# Fitting an antibody to a DUF1841 family protein

A glutamine in a loop near the end of the target sat where both antibody chains met, within hydrogen-bonding reach of each. The target was a DUF1841 family protein from Bacteroidota, possibly a single domain of it, and the binder was an antibody Fv.

Target: MNAKEVLKQQFMAIVNNQLREGEPPETALALQRLVGEGYAEADARAMIAQCVAVEIYQVMQNEEPFNLARYLRNLSNLPQTPEES

Starting design: VH: DVQLQESGPSLVKPSQTLSLTCSVTGDSITRNLWSWIRKFPGNRLEYMGYVSDSGNTQYNPSLKSRISITRDTSKNQYYLDLNSVTTEDTATYYCANVGGEYWGQGTLVTVSA VL: DIVLTQSPATLSVTPGNSVSLSCRASQSISTNLHWYQQKSHESPRLLIKYASERLSGIPSRFSGSGSGTDFTLSINSVETEDFGMYFCQQRKQLPLTFGGGTKLEIK

Predicted structure:
């Protein structure tokens, strides 16, 4: 398993933890919305994981804190490409 | 910046399979849902379906028995196969991400004997 | 499928005047509506996402409004580069569907 696949699994695990704990609640709402719009659940989870990836890359690369407001905005805009600003 | 380019034949005979390639540059196809959309003469646009990184697909029910969308992540390409075409499949075919931010230039495919 | 009806089919305008384009959905789609511009021999260009959110680089003379079933694209002080086709697209439910388009042409 290469480094890219390991990171992808870690982002998916973060999504799963958010869903299990209900924190933030917007993650479950985004999943429910996307499935209701007709996207497969696995694809909806992967799209949410891209929003997580944006935040984790900012933390790692730029020493920025996890930006909850941007994360929530990106979730509400899926399936649009997550914004990094 | 993300760029999409369609390629494939411009003329296909009825009953054959229409096969197109979308080449994506500037980002990995694993980071988006990728779709095919076609524009008929008379300006009617039709969403055909998407493929995801996992290979999952969602097709327009009007095409479900005839359509296949696949991808090859090593080539950063995704593909359209439309089986058993008729002259009613004559259209300009576009690749685009599902969000609608990125579109190819479009390729006209004429179905004619 | 959710049907989108665009009106008028053709809209003739003198540059400098303002216009409004209508898109009506067969059922409520909340704000899940995108507006595209397509000029001759070009691919569609996304102008407005989610009814009212202008994309970066789109001139401020373009604005979108509406929710539910009735949506409007407004172009204030039309410029010559604005002529072409305009399509709405609903994103509430797969399959994604488009309106029939409005042709904006010079008067």

Every structure here, and every gain, loss or unchanged result, was estimated by computation rather than measured.

That glutamine was Gln80, and the site extended from its loop to Tyr39 and the helix bearing Asp43. Antibody residues are labelled heavy or light and numbered sequentially along each chain; unlabelled residues belong to the target. Each candidate was built from, and compared with, the best design so far, called the working design.

## Candidate 1

Heavy p.Glu101Gln with light p.Leu96Tyr was predicted to be strongly deleterious. Heavy Glu101, in CDR-H3, had hydrogen-bonded to Gln80 and the Thr81 backbone, while light Leu96 had only grazed Tyr39. The replacements removed a charge and added bulk, but the complex could not be modelled reliably, so their contacts were unknown.

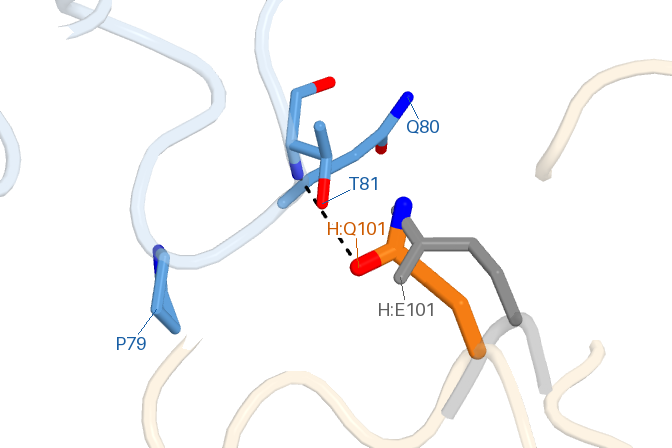
Heavy p.Glu101Gln beside Pro79, Gln80 and Thr81, with the old side chain gray, the new one orange and target residues blue. The close-ups each come from a single predicted structure, whose polar contacts are dashed; only those that persist from model to model count as bonds in the text.

## Candidate 2

Pairing heavy p.Glu101Gln with light p.Tyr50Glu was also predicted to be strongly deleterious. Heavy Gln101 still reached the Thr81 backbone, but hydrogen bonds to Gln80 disappeared both there and at heavy Gly99. Light Tyr50 had lain against Asn77 and Gln80 and bonded to the backbone of Asn77 and Leu78; glutamate made no lasting contact. Both chains had loosened their hold on one loop.

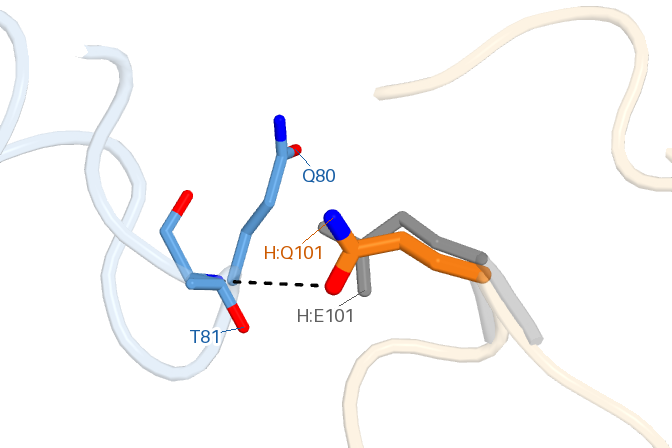
Heavy p.Glu101Gln with Gln80 and Thr81.

## Candidate 3

Heavy p.Ser54Leu, light p.Asn32Arg and light p.Lys92Ser were together predicted to be beneficial. In CDR-L1, light Asn32 had scarcely reached Glu37. The longer, positive arginine formed a salt bridge with it and hydrogen-bonded to the backbone of Ser76 and Leu78, despite resting against the like-charged Arg33.

Heavy Leu54 exchanged serine's hydrogen bond to Asp43 for nonpolar contact with Ala42, and light position 92 stayed peripheral. Elsewhere, the heavy Thr30 backbone gained a bond to Gln50, while heavy Tyr50 lost one to Asp43. Arginine offered the clearest explanation, though it was not tested alone. All three replacements entered the working design.

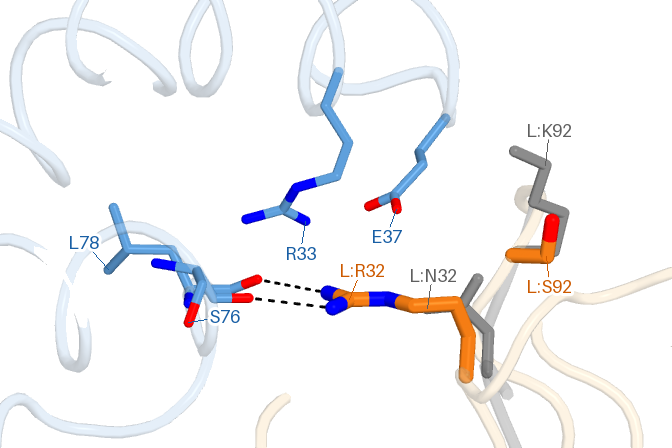
Light p.Asn32Arg and p.Lys92Ser with Arg33, Glu37, Ser76 and Leu78.

## Candidate 4

A deleterious effect was predicted for light p.Tyr50Glu with light p.Leu96Tyr. Light Tyr96 gained hydrogen bonds to Glu37 and Tyr39, but light Glu50 again gave up the ring's contacts, and light Arg32 lost its bond to Leu78. The gains apparently did not cover the losses, and the working design stood.

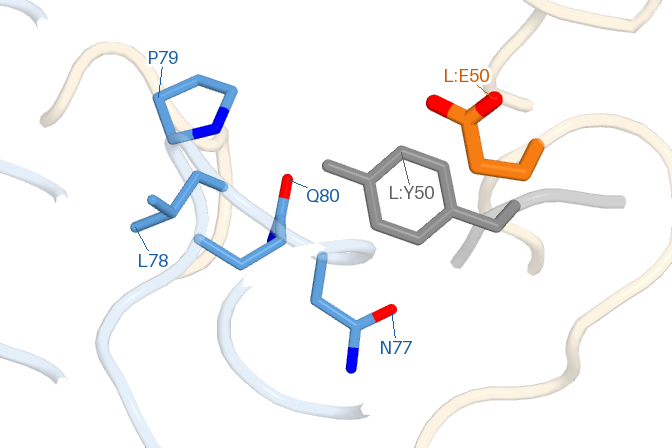
Light p.Tyr50Glu near Asn77, Leu78, Pro79 and Gln80.

## Candidate 5

The combination of heavy p.Asn56Ser, heavy p.Gly99Ala and light p.Tyr50Glu was predicted to be neutral. Heavy Ser56 kept the hydrogen bond to Asp43 but shed asparagine's packing. Heavy Ala99 leaned on Gln80 instead of bonding to it, light Glu50 remained disengaged, and heavy Glu101 lost its hydrogen bonds.

New bonds from heavy Tyr50 to Ala40 and Asp43, and from light Lys49 to Gln80, may have compensated. Light Tyr50 was thus dispensable in this setting, but nothing was carried forward.

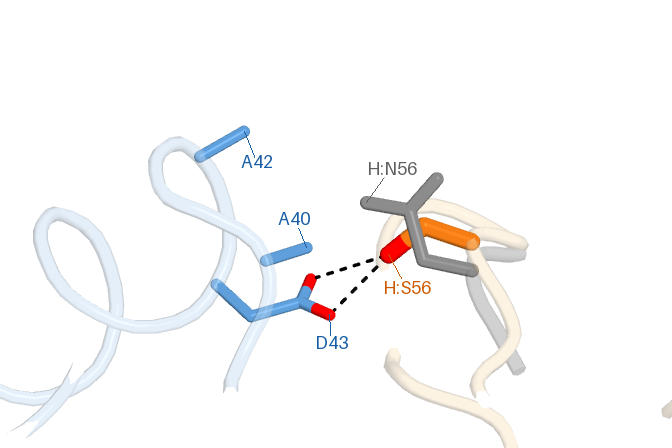
Heavy p.Asn56Ser with Ala40, Ala42 and Asp43.

## Candidate 6

In CDR-H1, heavy p.Thr30Asn, p.Arg31Thr and p.Leu33Glu were jointly predicted to be strongly deleterious. The first two positions had lain near Gln50, while heavy Leu33 had nestled against Tyr39 and Met47. No dependable binding arrangement emerged. Placing a carboxylate against those largely nonpolar side chains was a plausible cause, since it would have to shed water for little return.

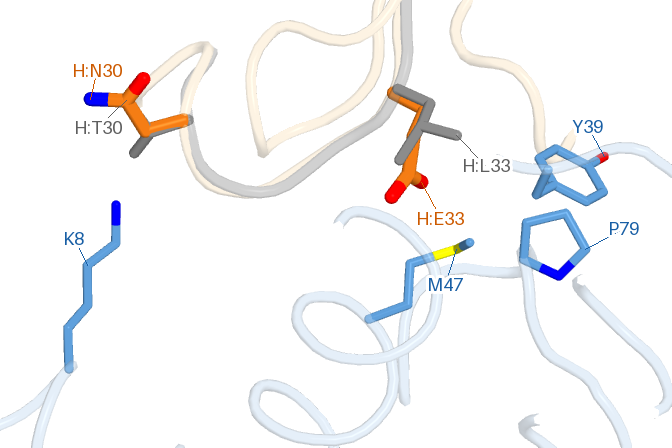
Heavy p.Leu33Glu and p.Thr30Asn, overlaid on the earlier design's pose, with Lys8, Tyr39, Met47 and Pro79.

## Candidate 7

Heavy p.Glu101Gln and light p.Leu96Tyr, now applied to the updated working design, were again predicted to be strongly deleterious. Heavy Gln101 touched Gln80 without hydrogen-bonding to the loop, and heavy Gly99 lost its bond too. Light Tyr96 bonded to the Glu37 backbone and light Lys49 to Asn77 and Gln80, which apparently could not replace the CDR-H3 bonds.

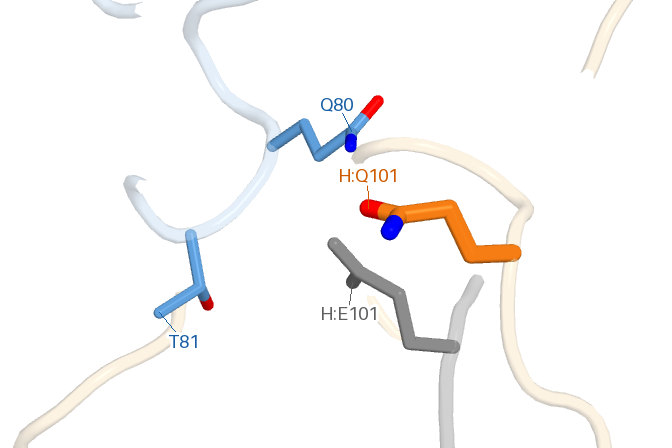
Heavy p.Glu101Gln alongside Gln80 and Thr81.

## Candidate 8

For heavy p.Val98Asp, light p.Arg32Ser and light p.Arg91Val, the prediction was strongly deleterious. Heavy Asp98 hydrogen-bonded to Tyr39 but surrendered valine's nonpolar fit against Tyr39 and Pro79. Light Ser32 was too short to keep arginine's salt bridge and backbone bonds, while light position 91 was marginal before and after. Heavy Glu101 and light His34 also lost their bonds to Gln80, so blame could not be narrowed to one replacement.

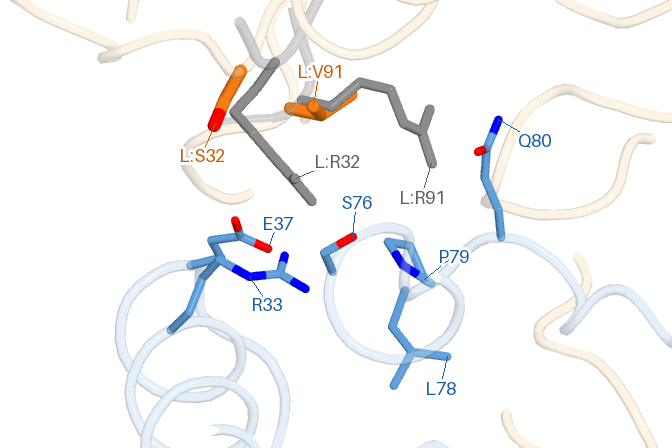
Light p.Arg32Ser and p.Arg91Val with Arg33, Glu37, Ser76, Leu78, Pro79 and Gln80.

## Candidate 9

Heavy p.Asp53Leu with light p.Lys49His was predicted to be neutral. Each traded a salt bridge for packing: heavy position 53 left Lys8 for Ala46 and Met47, and light framework position 49 left Glu83 for Asn77. Heavy Glu101 lost its bond to Gln80, and light Arg32 its bond to Leu78. Gains and losses may have cancelled, and the working design was retained.

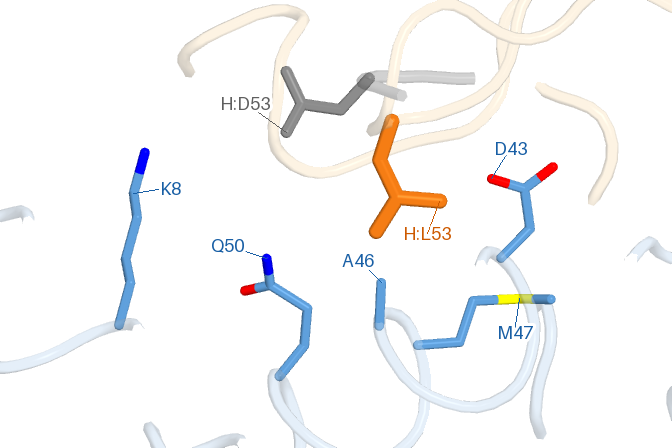
Heavy p.Asp53Leu among Lys8, Asp43, Ala46, Met47 and Gln50.

## Candidate 10

A strongly deleterious result was predicted for heavy p.Asn32Gly, heavy p.Gly99Ala and light p.Leu94Val. Heavy Gly32 had no side chain to bond to Thr81, and heavy Ala99 again exchanged its Gln80 bond for packing. Light Val94 kept the backbone bond to Glu37 but fell short of Tyr39. Heavy Asp53 also left Lys8 and sat near the like-charged Asp43. Since heavy Ala99 had appeared in a neutral candidate, the other replacements were likelier causes.

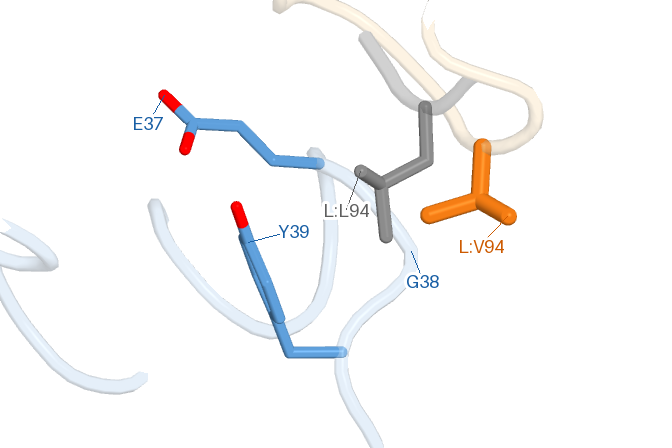
Light p.Leu94Val with Glu37, Gly38 and Tyr39.

## Candidate 11

Heavy p.Asn32Arg, heavy p.Tyr50Phe and light p.Arg91Ser were predicted to be strongly deleterious as a set. Their own contacts explained little: heavy Arg32 still bonded to Thr81, heavy Phe50 still met Tyr39, and light position 91 remained marginal. The cost may have been indirect, as heavy Val98 parted from Tyr39 and heavy Asp53 again exchanged its salt bridge for proximity to Asp43.

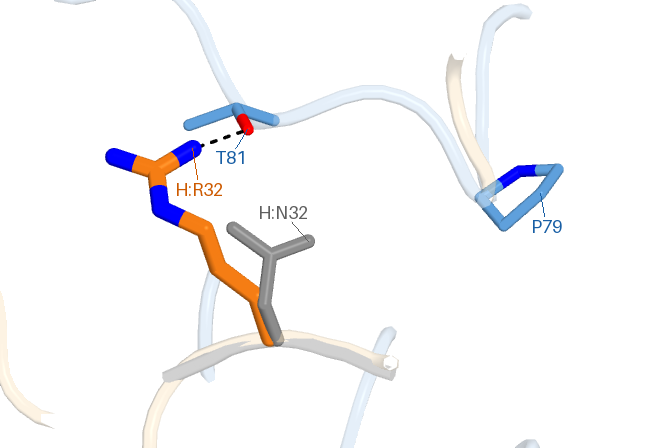
Heavy p.Asn32Arg beside Pro79 and Thr81.

## Candidate 12

With heavy p.Tyr50Leu, heavy p.Ser52Pro and light p.Tyr50Leu, the predicted effect was strongly deleterious. These removed the ring facing Tyr39, a hydroxyl bonded to Asp43, and the ring beside Asn77 and Gln80. Proline may also have distorted CDR-H2, but the modelled complex was too uncertain to separate these possibilities.

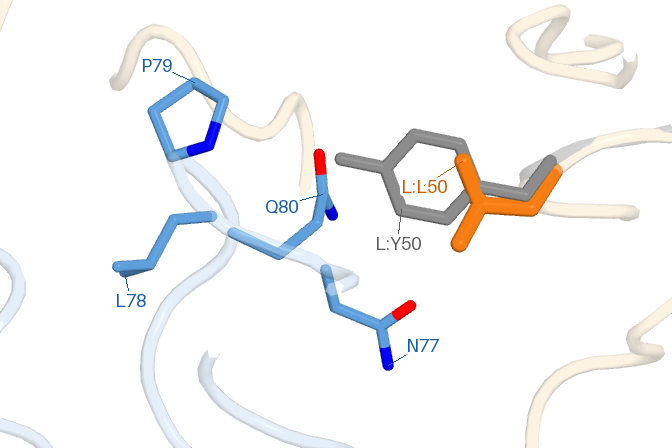
Light p.Tyr50Leu, superimposed on the earlier design's pose, with Asn77, Leu78, Pro79 and Gln80.

## Candidate 13

Heavy p.Leu33Val, p.Ser52Arg and p.Val98Arg were likewise predicted to be strongly deleterious, and gave no trustworthy model of the complex. Heavy Leu33 and Val98 had both supported Tyr39; one was shortened and the other made long and charged. Arginine at heavy position 52 could in principle pair with Asp43, but may have been too large for the space serine had occupied.

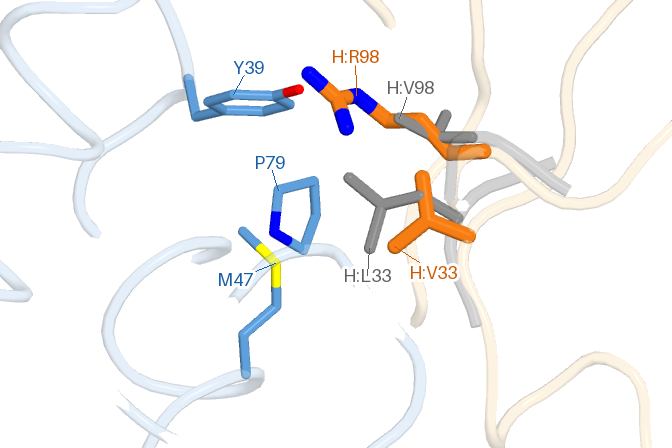
Heavy p.Val98Arg and p.Leu33Val, laid over the earlier design's pose, with Tyr39, Met47 and Pro79.

## Candidate 14

Combining heavy p.Glu101Gln with light p.Lys49His was predicted to be strongly deleterious. Heavy Gln101 bonded to Thr81, and light His49 exchanged the Glu83 salt bridge for a bond to Gln80. However, heavy Gly99 and Gln101 no longer bonded to Gln80, and heavy Val98 left Tyr39.

Every candidate carrying heavy Gln101 had fared much worse, even with partners tolerated elsewhere. This suggested that the carboxylate helped organize CDR-H3 against the loop, although the replacement was never tested alone.

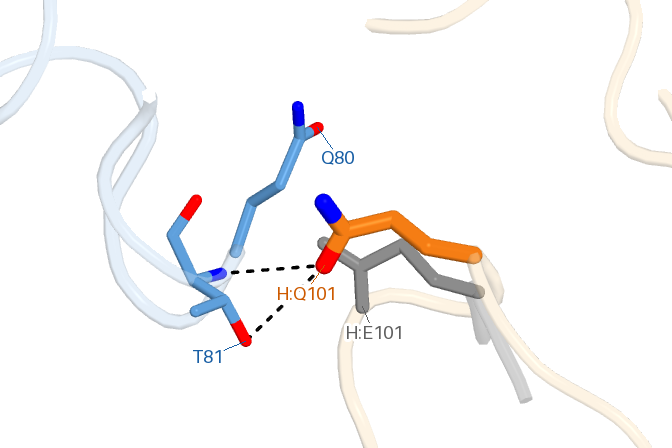
Heavy p.Glu101Gln next to Gln80 and Thr81.

## Candidate 15

Heavy p.Arg31Ser with heavy p.Asp53Leu was predicted to be beneficial. Heavy position 31 only brushed Gln50 before and after. Heavy Leu53 gave up the Lys8 salt bridge and settled against Ala46, Met47 and Gln50, while heavy Leu54 extended its contact to Ala46. Heavy Gln58 gained a bond to the Gly38 backbone, and heavy Thr30 lost its bond to Gln50.

Adjacent leucines plausibly suited this largely nonpolar helix face. Because heavy Leu53 had been neutral with a different partner, its value seemed to depend on context. Both replacements joined the working design.

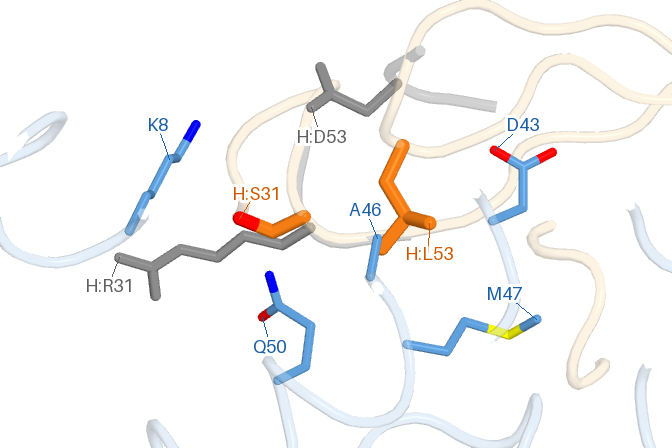
Heavy p.Asp53Leu and p.Arg31Ser with Lys8, Asp43, Ala46, Met47 and Gln50.

## Candidate 16

Light p.Ser92Lys and p.Leu94Gly, both in CDR-L3, were predicted to be deleterious. Light position 92 remained at the fringe of Glu37. Light Gly94 lost both leucine's packing against Gly38 and Tyr39 and the backbone bond to Glu37. That was the likelier cause, as glycine removes nonpolar surface and makes a loop more flexible.

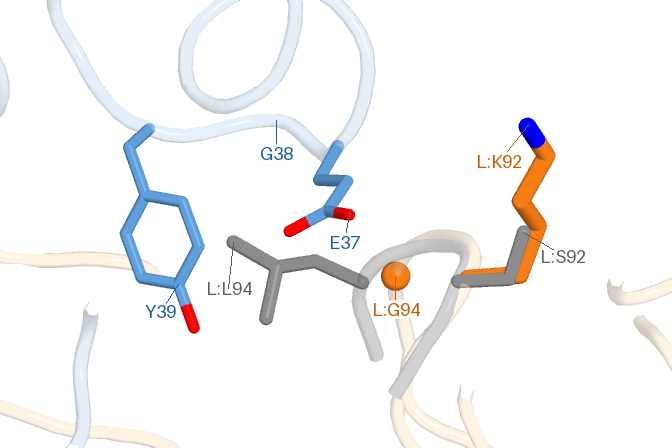
Light p.Leu94Gly and p.Ser92Lys with Glu37, Gly38 and Tyr39.

## Candidate 17

The prediction for heavy p.Tyr50Leu, heavy p.Leu53Val and light p.Ser92Asn was strongly deleterious. Heavy Leu50 hardly reached Tyr39, and heavy Val98 lost contact with it too. The shorter heavy Val53 kept Ala46 but not Met47 or Gln50, while light Asn92 stayed peripheral. Thinner packing on both patches probably outweighed a new bond from heavy Thr30 to Lys8.

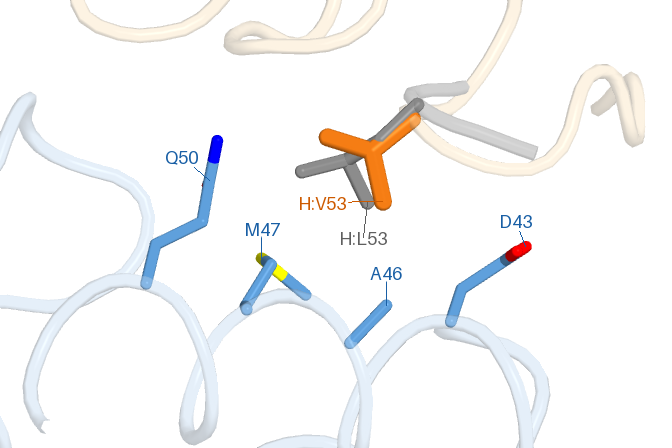
Heavy p.Leu53Val with Asp43, Ala46, Met47 and Gln50.

## Candidate 18

Heavy p.Leu54Val and p.Tyr102Phe were predicted to be neutral. Heavy Val54 lost leucine's close fit against Ala42 and Ala46, and heavy position 102 merely skimmed Thr81 with either ring. The packing at heavy position 54 therefore appeared less important than its contacts suggested. Neither replacement was kept.

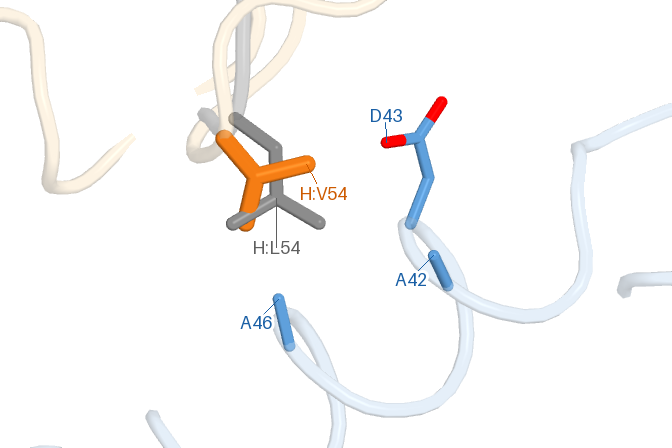
Heavy p.Leu54Val near Ala42, Asp43 and Ala46.

## What the target wanted from a binder

Candidate 15 was the best overall, with a confidently modelled interface and a large predicted improvement over the start. It carried heavy p.Arg31Ser, p.Asp53Leu and p.Ser54Leu, and light p.Asn32Arg and p.Lys92Ser.

Final design: VH: DVQLQESGPSLVKPSQTLSLTCSVTGDSITSNLWSWIRKFPGNRLEYMGYVSLLGNTQYNPSLKSRISITRDTSKNQYYLDLNSVTTEDTATYYCANVGGEYWGQGTLVTVSA VL: DIVLTQSPATLSVTPGNSVSLSCRASQSISTRLHWYQQKSHESPRLLIKYASERLSGIPSRFSGSGSGTDFTLSINSVETEDFGMYFCQQRSQLPLTFGGGTKLEIK

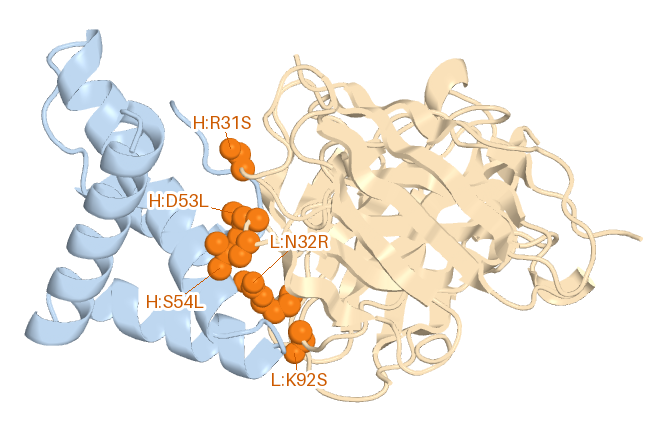
The whole final complex, with the target pale blue, the binder pale orange and side chains differing from the start as orange spheres.

Around Gln80 and Thr81, the predictions favored hydrogen-bonding partners: an acidic heavy Glu101, supported by heavy Asn32, the heavy Gly99 backbone, light His34 and light Tyr50. Around Tyr39, they favored nonpolar or aromatic side chains at heavy Leu33, Tyr50 and Val98 and light Leu94.

The best predicted design also used a long, positive light Arg32 to reach Glu37 and the nearby backbone, compact polar heavy Ser52 and Asn56 for Asp43, and heavy Leu53 to cover Ala46 and Met47. Heavy position 54 tolerated a smaller nonpolar residue.

Because replacements were always tested in groups, these preferences remained inferences. The predictions argued most consistently against neutralizing heavy Glu101, placing charges against Tyr39, or shortening the side chains that surrounded its ring.